How can a small helical protein grip a surface that mixes greasy side chains with charged ones? This site on the SCP2 sterol-binding domain-containing protein from Bacillaceae is mostly helical, with leucine, isoleucine and tyrosine lying among arginine, lysine and glutamate. Covering nonpolar groups is generally favorable, but taking water away from a charge is costly unless a polar partner replaces it.

The target sequence is: MIETVQAFIQSVSNRPHVLLLIENVELTIDFIMKEESITLLLKNGEIFLADNGNQNSNKYSMRGEPGSLKDLVEGREKLRTLIIRGELQFSAPIRTLLLLEAFFYLGKTEPLFAKIS

The starting binder, a 92-residue minibinder, is: SAADEAIKALDGNLSFAMSTEGVEPEDVKSVIIGMIKVYMAFVENPNIPVSKLKKMRKKLKKIMKKYGKKLSKDVKKRLDKMEKLLKKKIAQ

Predicted complex (target, then binder):
Amino acid sequence: MIETVQAFIQSVSNRPHVLLLIENVELTIDFIMKEESITLLLKNGEIFLADNGNQNSNKYSMRGEPGSLKDLVEGREKLRTLIIRGELQFSAPIRTLLLLEAFFYLGKTEPLFAKIS
Amino acid sequence: SAADEAIKALDGNLSFAMSTEGVEPEDVKSVIIGMIKVYMAFVENPNIPVSKLKKMRKKLKKIMKKYGKKLSKDVKKRLDKMEKLLKKKIAQ
């Protein structure tokens, strides 16, 4: 799972239209699985792996199986779809929910015309 | 394409926000500002197909017609500015 999240961070970092969605955002997302957890920090147009997400404000948890979190991060499924199916447990204000759904969905998309094959 | 996916995803977010009970005006503004930022990234790309610029412009015009009365002056000004930039880019 950590390798999948690292690949997502690298992909998103090459997509300025996606990073613009988090330009004025500071939040922490904990991916909580049975055997491991991974913490993302979204801060002012940048995304990082964090050691424990102890920076305080706007902490959120996504709970589910590694396969479901992988489906989200790799863009096979949308965030709200996984929540409705009960595959992910996540609660946030509507602004944050919609932001993250767009962020993860667009973060897996092709770079804007930079990768033409 | 990346443009088609972005237009669809951001339109879906706005439609949901506008139709959902308890959504605050600041939530709607946040969704629209995000949309404008993403659209600006496409406008600044010299290789974007004109057809995608036209699609984005149509979407902004529909948003103004459908939701304009519910939007703040600042948000409407931002939407109008983006529509005009798209018109200019389409005309070259």
């Amino acid at each position: 799972m950590i390798e999948t999240v690292q690949a997502f961070i690298q992909s998103v970092s090459n997509r300025p239209h996606v990073l613009l969605l988090i330009e004025n955002v500071e939040l922490t997302i904990d991916f909580i699985m049975k055997e491991e957890s991974i913490t993302l920090l979204l801060k002012n147009g940048e995304i990082f792996l964090a050691d424990n997400g102890n920076q305080n404000s706007n902490k959120y948890s996504m709970r589910g199986e590694p396969g479901s979190l992988k489906d989200l991060v790799e863009g096979r499924e949308k965030l709200r779809t996984l929540i409705i199916r009960g595959e992910l447990q996540f609660s946030a204000p509507i602004r944050t929910l919609l932001l993250l759904e767009a962020f993860f969905y667009l973060g897996k998309t092709e770079p804007l015309f930079a990768k033409i094959s | 394409s990346a443009a088609d996916e972005a237009i669809k995803a951001l339109d879906g977010n706005l439609s949901f926000a506008m139709s959902t009970e308890g959504v605050e005006p600041e939530d709607v503004k946040s969704v629209i500002i995000g949309m404008i930022k993403v659209y600006m990234a496409f406008v600044e790309n010299p290789n974007i197909p004109v057809s995608k610029l036209k699609k984005m412009r149509k979407k902004l015009k529909k948003i103004m017609k459908k939701y304009g009365k519910k939007l703040s002056k600042d948000v409407k000004k931002r939407l109008d500015k983006m529509e005009k930039l798209l018109k200019k880019k389409i005309a070259q």

All structures and effects on binding described here come from computational prediction, not from laboratory measurement. Each mutant is made from the best design so far and compared with it, and every change is in the binder.

The first mutant is F16Y/M56I, and the prediction is an improvement. On the binder's first helix, Y16 rests against target R80, I94 and L98, just as phenylalanine does. Its ring still covers nonpolar surface, while its hydroxyl may suit the polar surroundings of the arginine. Binder position 56, on the third helix, makes no lasting contact either way, and binder A9 gains contact with target L106. Neither change can be credited alone, and both are carried forward.

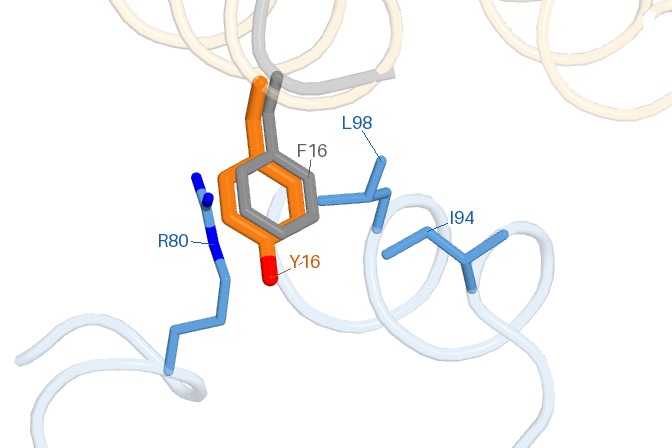
F16Y beside target R80, I94 and L98, with the old side chain in gray, the new one in orange and target residues in blue. Each close-up shows one of several predicted models, with close polar atoms joined by dashes; a bond that most other predictions lack is treated as absent in the text.

With N13A/Y16L, predicted affinity is far lower than that of the best design so far. Binder N13 normally lies against target L98 and hydrogen-bonds to its backbone, a bond that alanine's side chain cannot make. Leucine also removes the aromatic ring at binder position 16. The mutant has no reliable placement on the target, so either loss, or both, could be responsible.

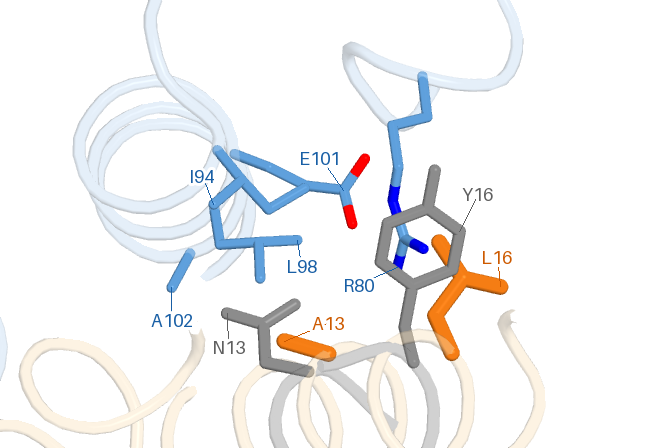
Y16L and N13A laid onto the earlier design's pose, near target R80, I94, L98, E101 and A102.

The E5W/G12D/S30Q/K37R mutant is modelled as a much weaker binder. Binder W5 trades glutamate's contact with target T109 for packing against Y105, L106 and K108, plus a hydrogen bond to the Y105 backbone. Binder D12 forms a salt bridge with target K78, and binder Q30 stays against target R95. However, binder R37 loses lysine's salt bridge to target E23, and binder Y16 leaves target I94. These losses may outweigh the gains, a reminder that new contacts do not guarantee a better design.

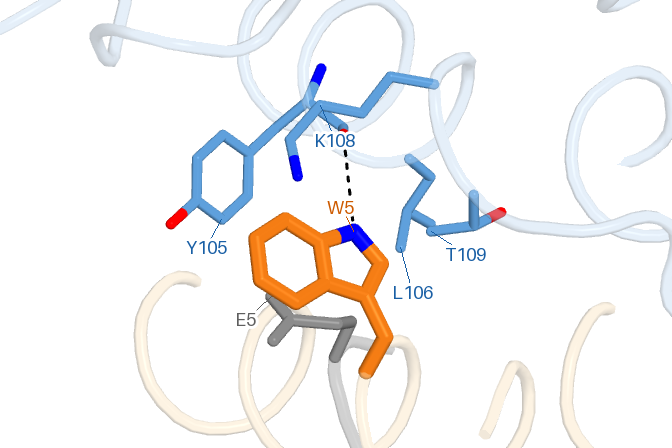
E5W with target Y105, L106, K108 and T109.

For Y16K/V31W, the computed result is a large setback. No dependable binding arrangement emerges, so the reasons must be inferred. Lysine would replace the ring at binder position 16 with a positive charge near target R80. Tryptophan would add considerable bulk on the binder's second helix, where valine only grazes target L98.

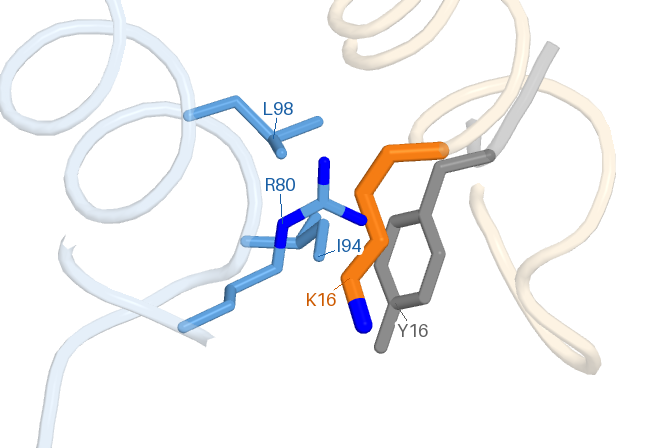
Y16K superimposed on the earlier design's pose, with target R80, I94 and L98.

A9V raises the predicted affinity. Alanine at this first-helix position touches target L106, whereas valine reaches A102 and Y105 as well. Its branched, nonpolar side chain appears to fill space that a methyl group leaves open. Along the same helix, binder A2 meets target T109, and binder E5 and N13 gain hydrogen bonds to target Y105 and R80, respectively. Because the change comes alone, it earns the credit, and it is kept.

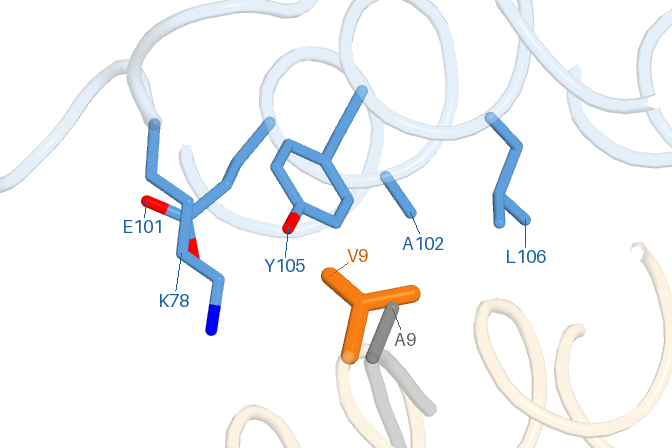
A9V among target K78, E101, A102, Y105 and L106.

Modelled with the target, V9W/F42V looks far weaker, and its position is uncertain. Tryptophan may be too large for the space that valine occupies against target A102, Y105 and L106. Meanwhile, shrinking binder F42 removes the ring that covers target H17 and L112. Crowding in one place and a gap in another are both plausible.

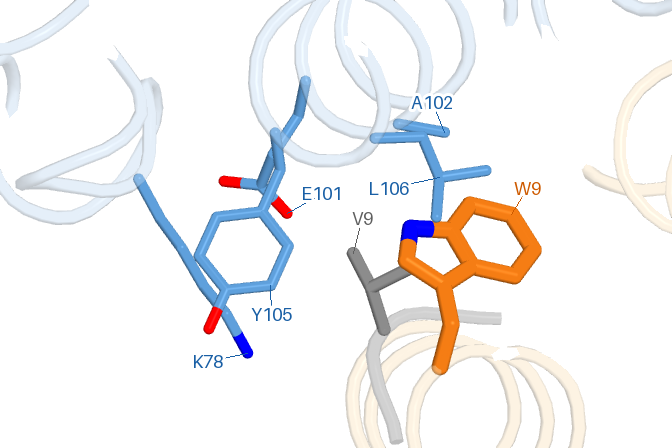
V9W with target K78, E101, A102, Y105 and L106.

The prediction for G12Y/Y16D is a severe setback, with no trustworthy model of the complex. Aspartate might seem a good partner for target R80, but binder position 16 also covers target I94 and L98, which a short, charged side chain would suit poorly. Tyrosine adds a large ring where binder G12 hardly reaches target R80, and could contribute too.

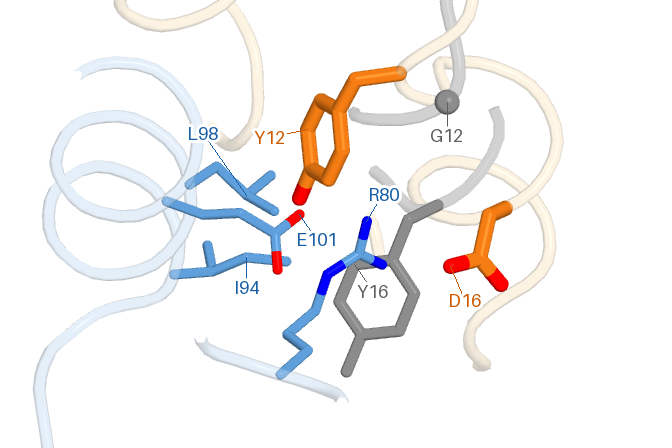
Y16D and G12Y laid onto the earlier design's pose, beside target R80, I94, L98 and E101.

The expected affinity of E5A/L10S/N13S/F42Y is much lower, and the mutant finds no convincing placement. The changes remove binder E5, which bonds to target Y105 and K108, and shorten binder N13, which bonds to target R80 and the L98 backbone. They also put hydroxyl groups at binder position 10, near target A102, and position 42, against target H17 and L112. Lost polar bonds are a reasonable suspect, but the effects cannot be separated.

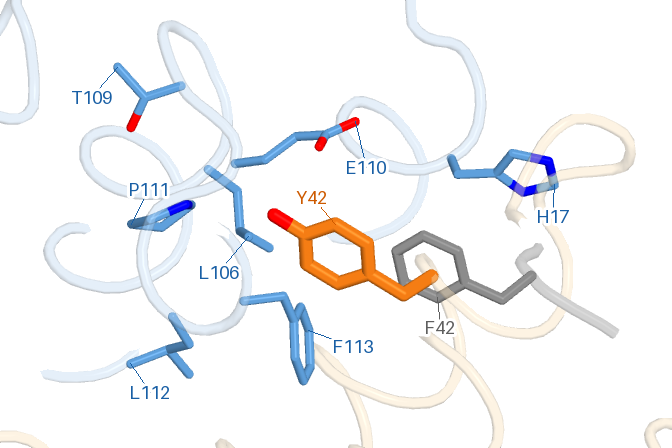
F42Y with nearby target residues, including H17, L106, L112 and F113.

V9M is predicted to bind about as well as the best design so far. Methionine keeps valine's contacts with target A102, Y105 and L106 and extends to K78 and E101, while binder K37 gains target L20. Binder E5, though, loses its hydrogen bond to target Y105 and its salt bridge to K108. The extra packing and lost polar bonds may cancel out, and valine stays.

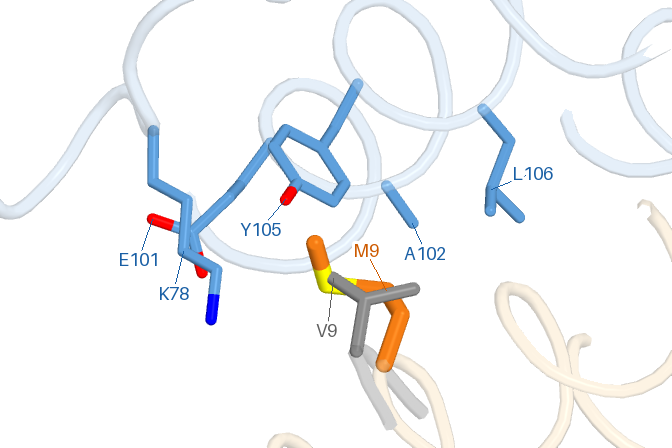
V9M among target K78, E101, A102, Y105 and L106.

V31L comes out as a computed setback. Leucine settles against target L98, which valine only brushes, so the local packing looks fuller. Yet binder A2 loses target T109, and binder E5 loses its bonds to target Y105 and K108. Perhaps the larger side chain shifts the binder enough to loosen the start of its first helix.

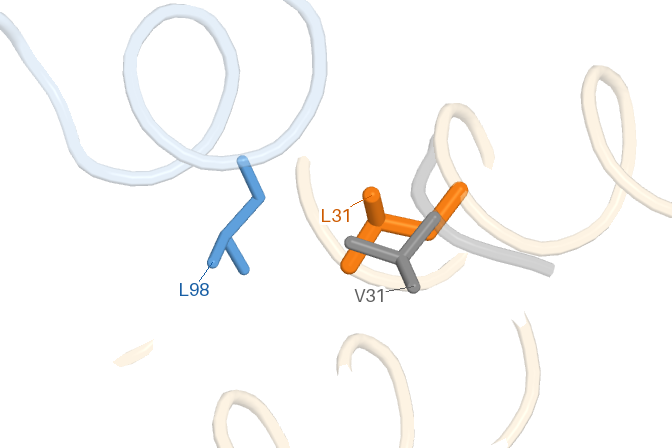
V31L next to target L98.

For V23T/I48Y, modelled affinity is higher. Both positions lie in binder loops. T23, like valine, makes only glancing contact with target I94, but binder Y48 lies against target L112, whereas isoleucine has no stable contact. Binder A2, K37 and A41 also gain contacts with target H17, L20 and P16, respectively. The ring on leucine is an appealing explanation, though it is not tested alone. Both changes join the best design so far.

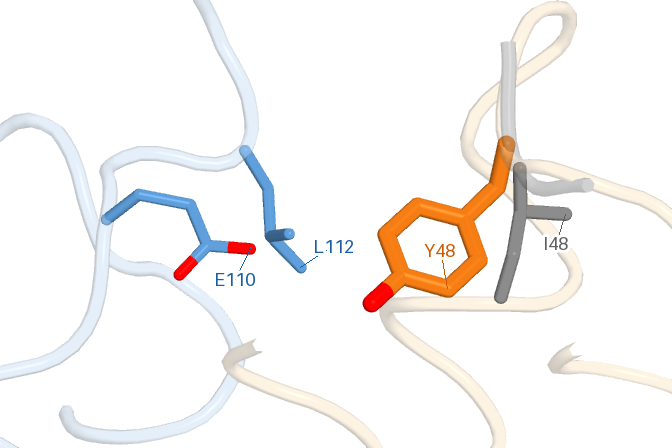
I48Y with target E110 and L112.

The R57L mutant seems no different as a binder in the model. Neither arginine nor leucine at this third-helix position engages the target steadily, which probably explains why removing a charge matters so little. Binder A41 loses its contact with target P16, and the change is not kept.

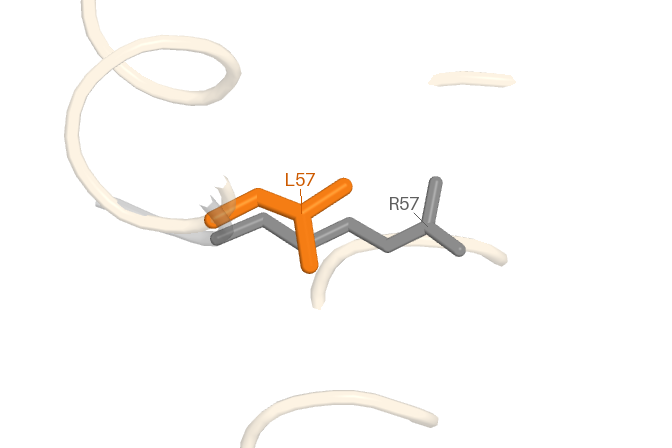
R57L, with no target residue close enough to be drawn.

Y16H/A17D is a major predicted setback, leaving the bound arrangement unresolved. Histidine retains a ring at binder position 16, but a smaller and more polar one. Aspartate places a charge where binder A17 lightly touches target I94 and L98. Both changes plausibly make this part of the helix a poorer cover for those nonpolar side chains.

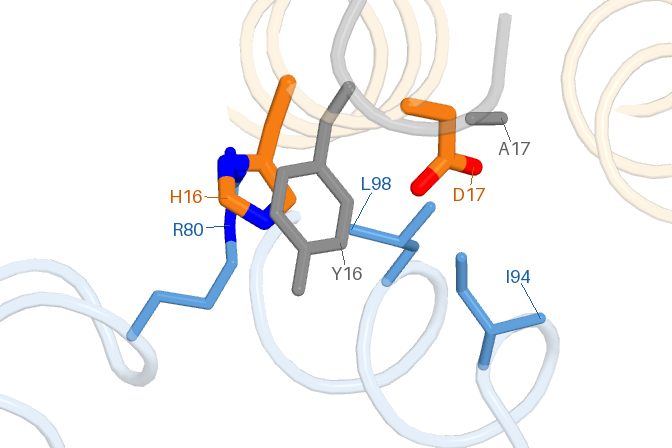
Y16H and A17D overlaid on the earlier design's pose, with target R80, I94 and L98.

With E44N, computed affinity is about the same. This position on the binder's second helix has no persistent target contact as either glutamate or asparagine, so its charge appears to matter little. The best design so far is unchanged.

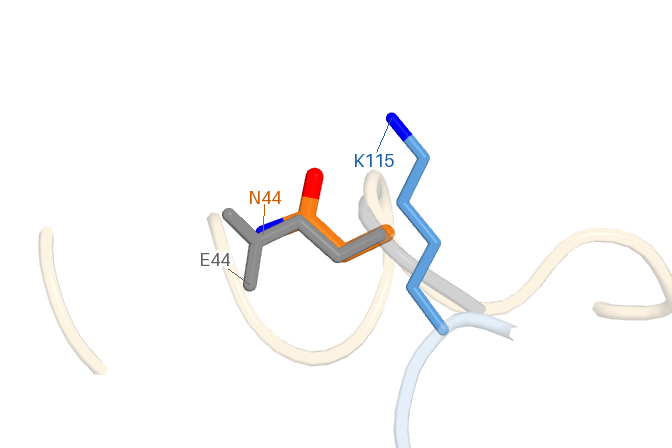
E44N with target K115.

D27E is modelled as a far weaker binder. Aspartate, on the binder's second helix, sits against target I94 and R95 and forms a salt bridge with R95. Glutamate still touches R95, but hydrogen-bonds to the backbone of both target residues instead of making that bridge. Farther away, binder A2 loses its backbone hydrogen bond to target E110. Since the charge is identical, the likely problem is geometry: one extra methylene can misplace a carboxylate.

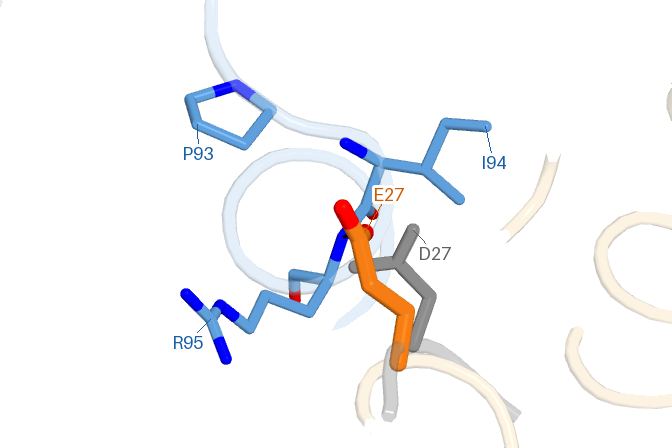
D27E beside target P93, I94 and R95.

E21P is predicted to be a neutral change. Neither side chain at this binder loop position stays in touch with the target. Proline restricts the backbone, which the loop seems to tolerate without benefit, and the best design so far keeps its glutamate.

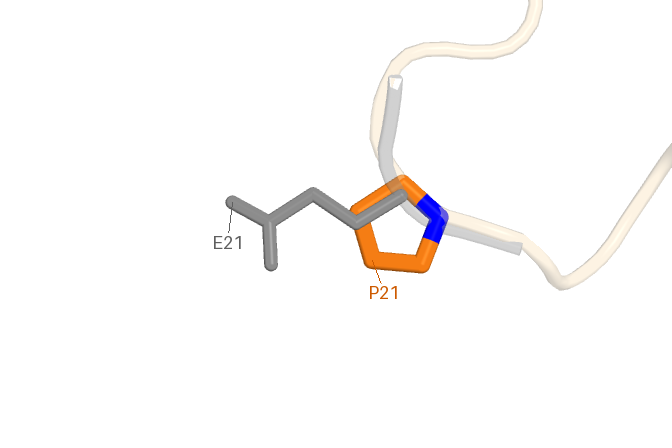
E21P, with no target residue near enough to appear.

For N45D, predicted affinity is far lower. Asparagine in this binder loop hydrogen-bonds to the backbone of target L112, whereas aspartate has no lasting partner. Binder A2 also loses its hold on target H17, T109 and E110, although binder D27 gains a bond to the target R95 backbone. Asparagine and aspartate are similar in shape, which suggests that a negative charge is unwelcome beside target L112.

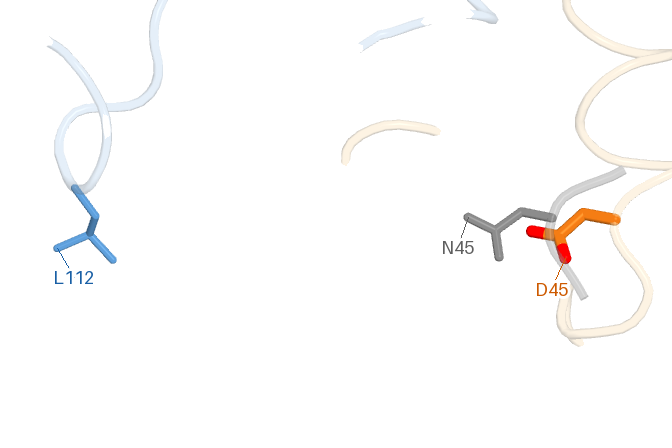
N45D next to target L112.

The E21P/I36L/E44N/N45V mutant is modelled as a stronger binder. Binder V45 gives up asparagine's hydrogen bond and rests against target L112, suggesting that nonpolar contact can stand in for that bond. Binder positions 21, 36 and 44 have no persistent target contact before or after. Elsewhere, binder E5 loses its salt bridge to target K108, and binder Y48 leaves target L112, so the contacts explain the gain only partly. E21P and E44N are each neutral alone, but N45V, the second-helix change I36L or the combination could be responsible. All four are kept.

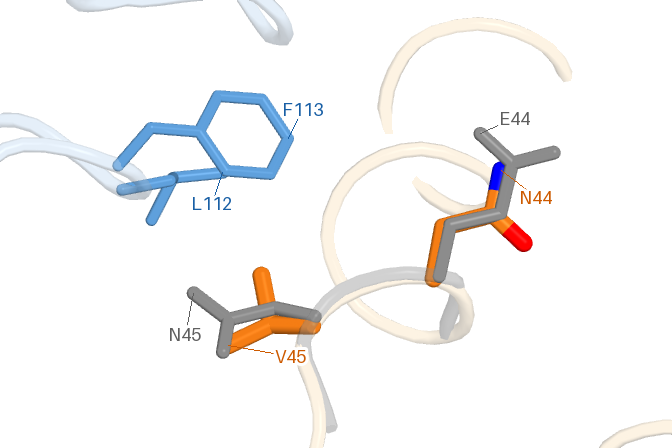
N45V and E44N with target L112 and F113.

This last mutant is the best design overall and is predicted to bind far better than the starting binder. It carries A9V/F16Y/E21P/V23T/I36L/E44N/N45V/I48Y/M56I.

Its sequence is: SAADEAIKVLDGNLSYAMSTPGTEPEDVKSVIIGMLKVYMAFVNVPNYPVSKLKKIRKKLKKIMKKYGKKLSKDVKKRLDKMEKLLKKKIAQ

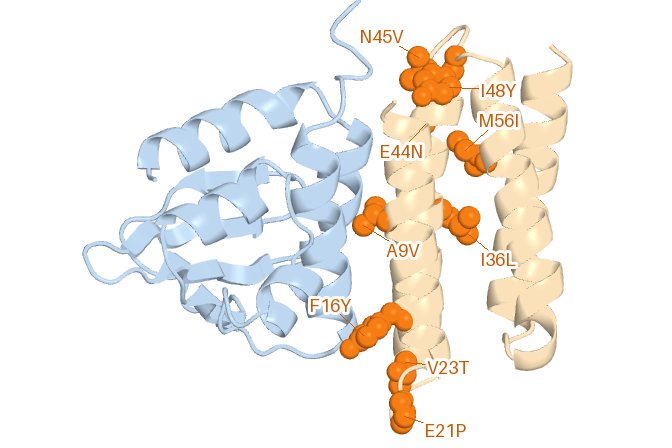
The whole final complex, with the target in pale blue, the binder in pale orange and the side chains that differ from the start as orange spheres.

For this target, the predictions favor well-fitted nonpolar contacts along the binder's first two helices. Binder position 9 suits a medium-sized side chain, valine or methionine, against target A102, Y105 and L106. Binder position 16 suits a tyrosine or phenylalanine ring across target R80, I94 and L98. Around target H17, L21 and L112, the favored design uses nonpolar binder residues V38, A41, F42 and V45.

The predictions also favor keeping the polar partners among these contacts: binder E5 with target Y105, binder N13 with the target L98 backbone, binder K37 with target E23, and a short aspartate at binder position 27 with target R95. They argue against glutamate at binder position 27, leucine at 31 and aspartate at 45. Less certainly, because those changes come in combinations, they disfavor tryptophan at binder positions 9 and 31, a charge at 16 or 17, and a shorter side chain at 13.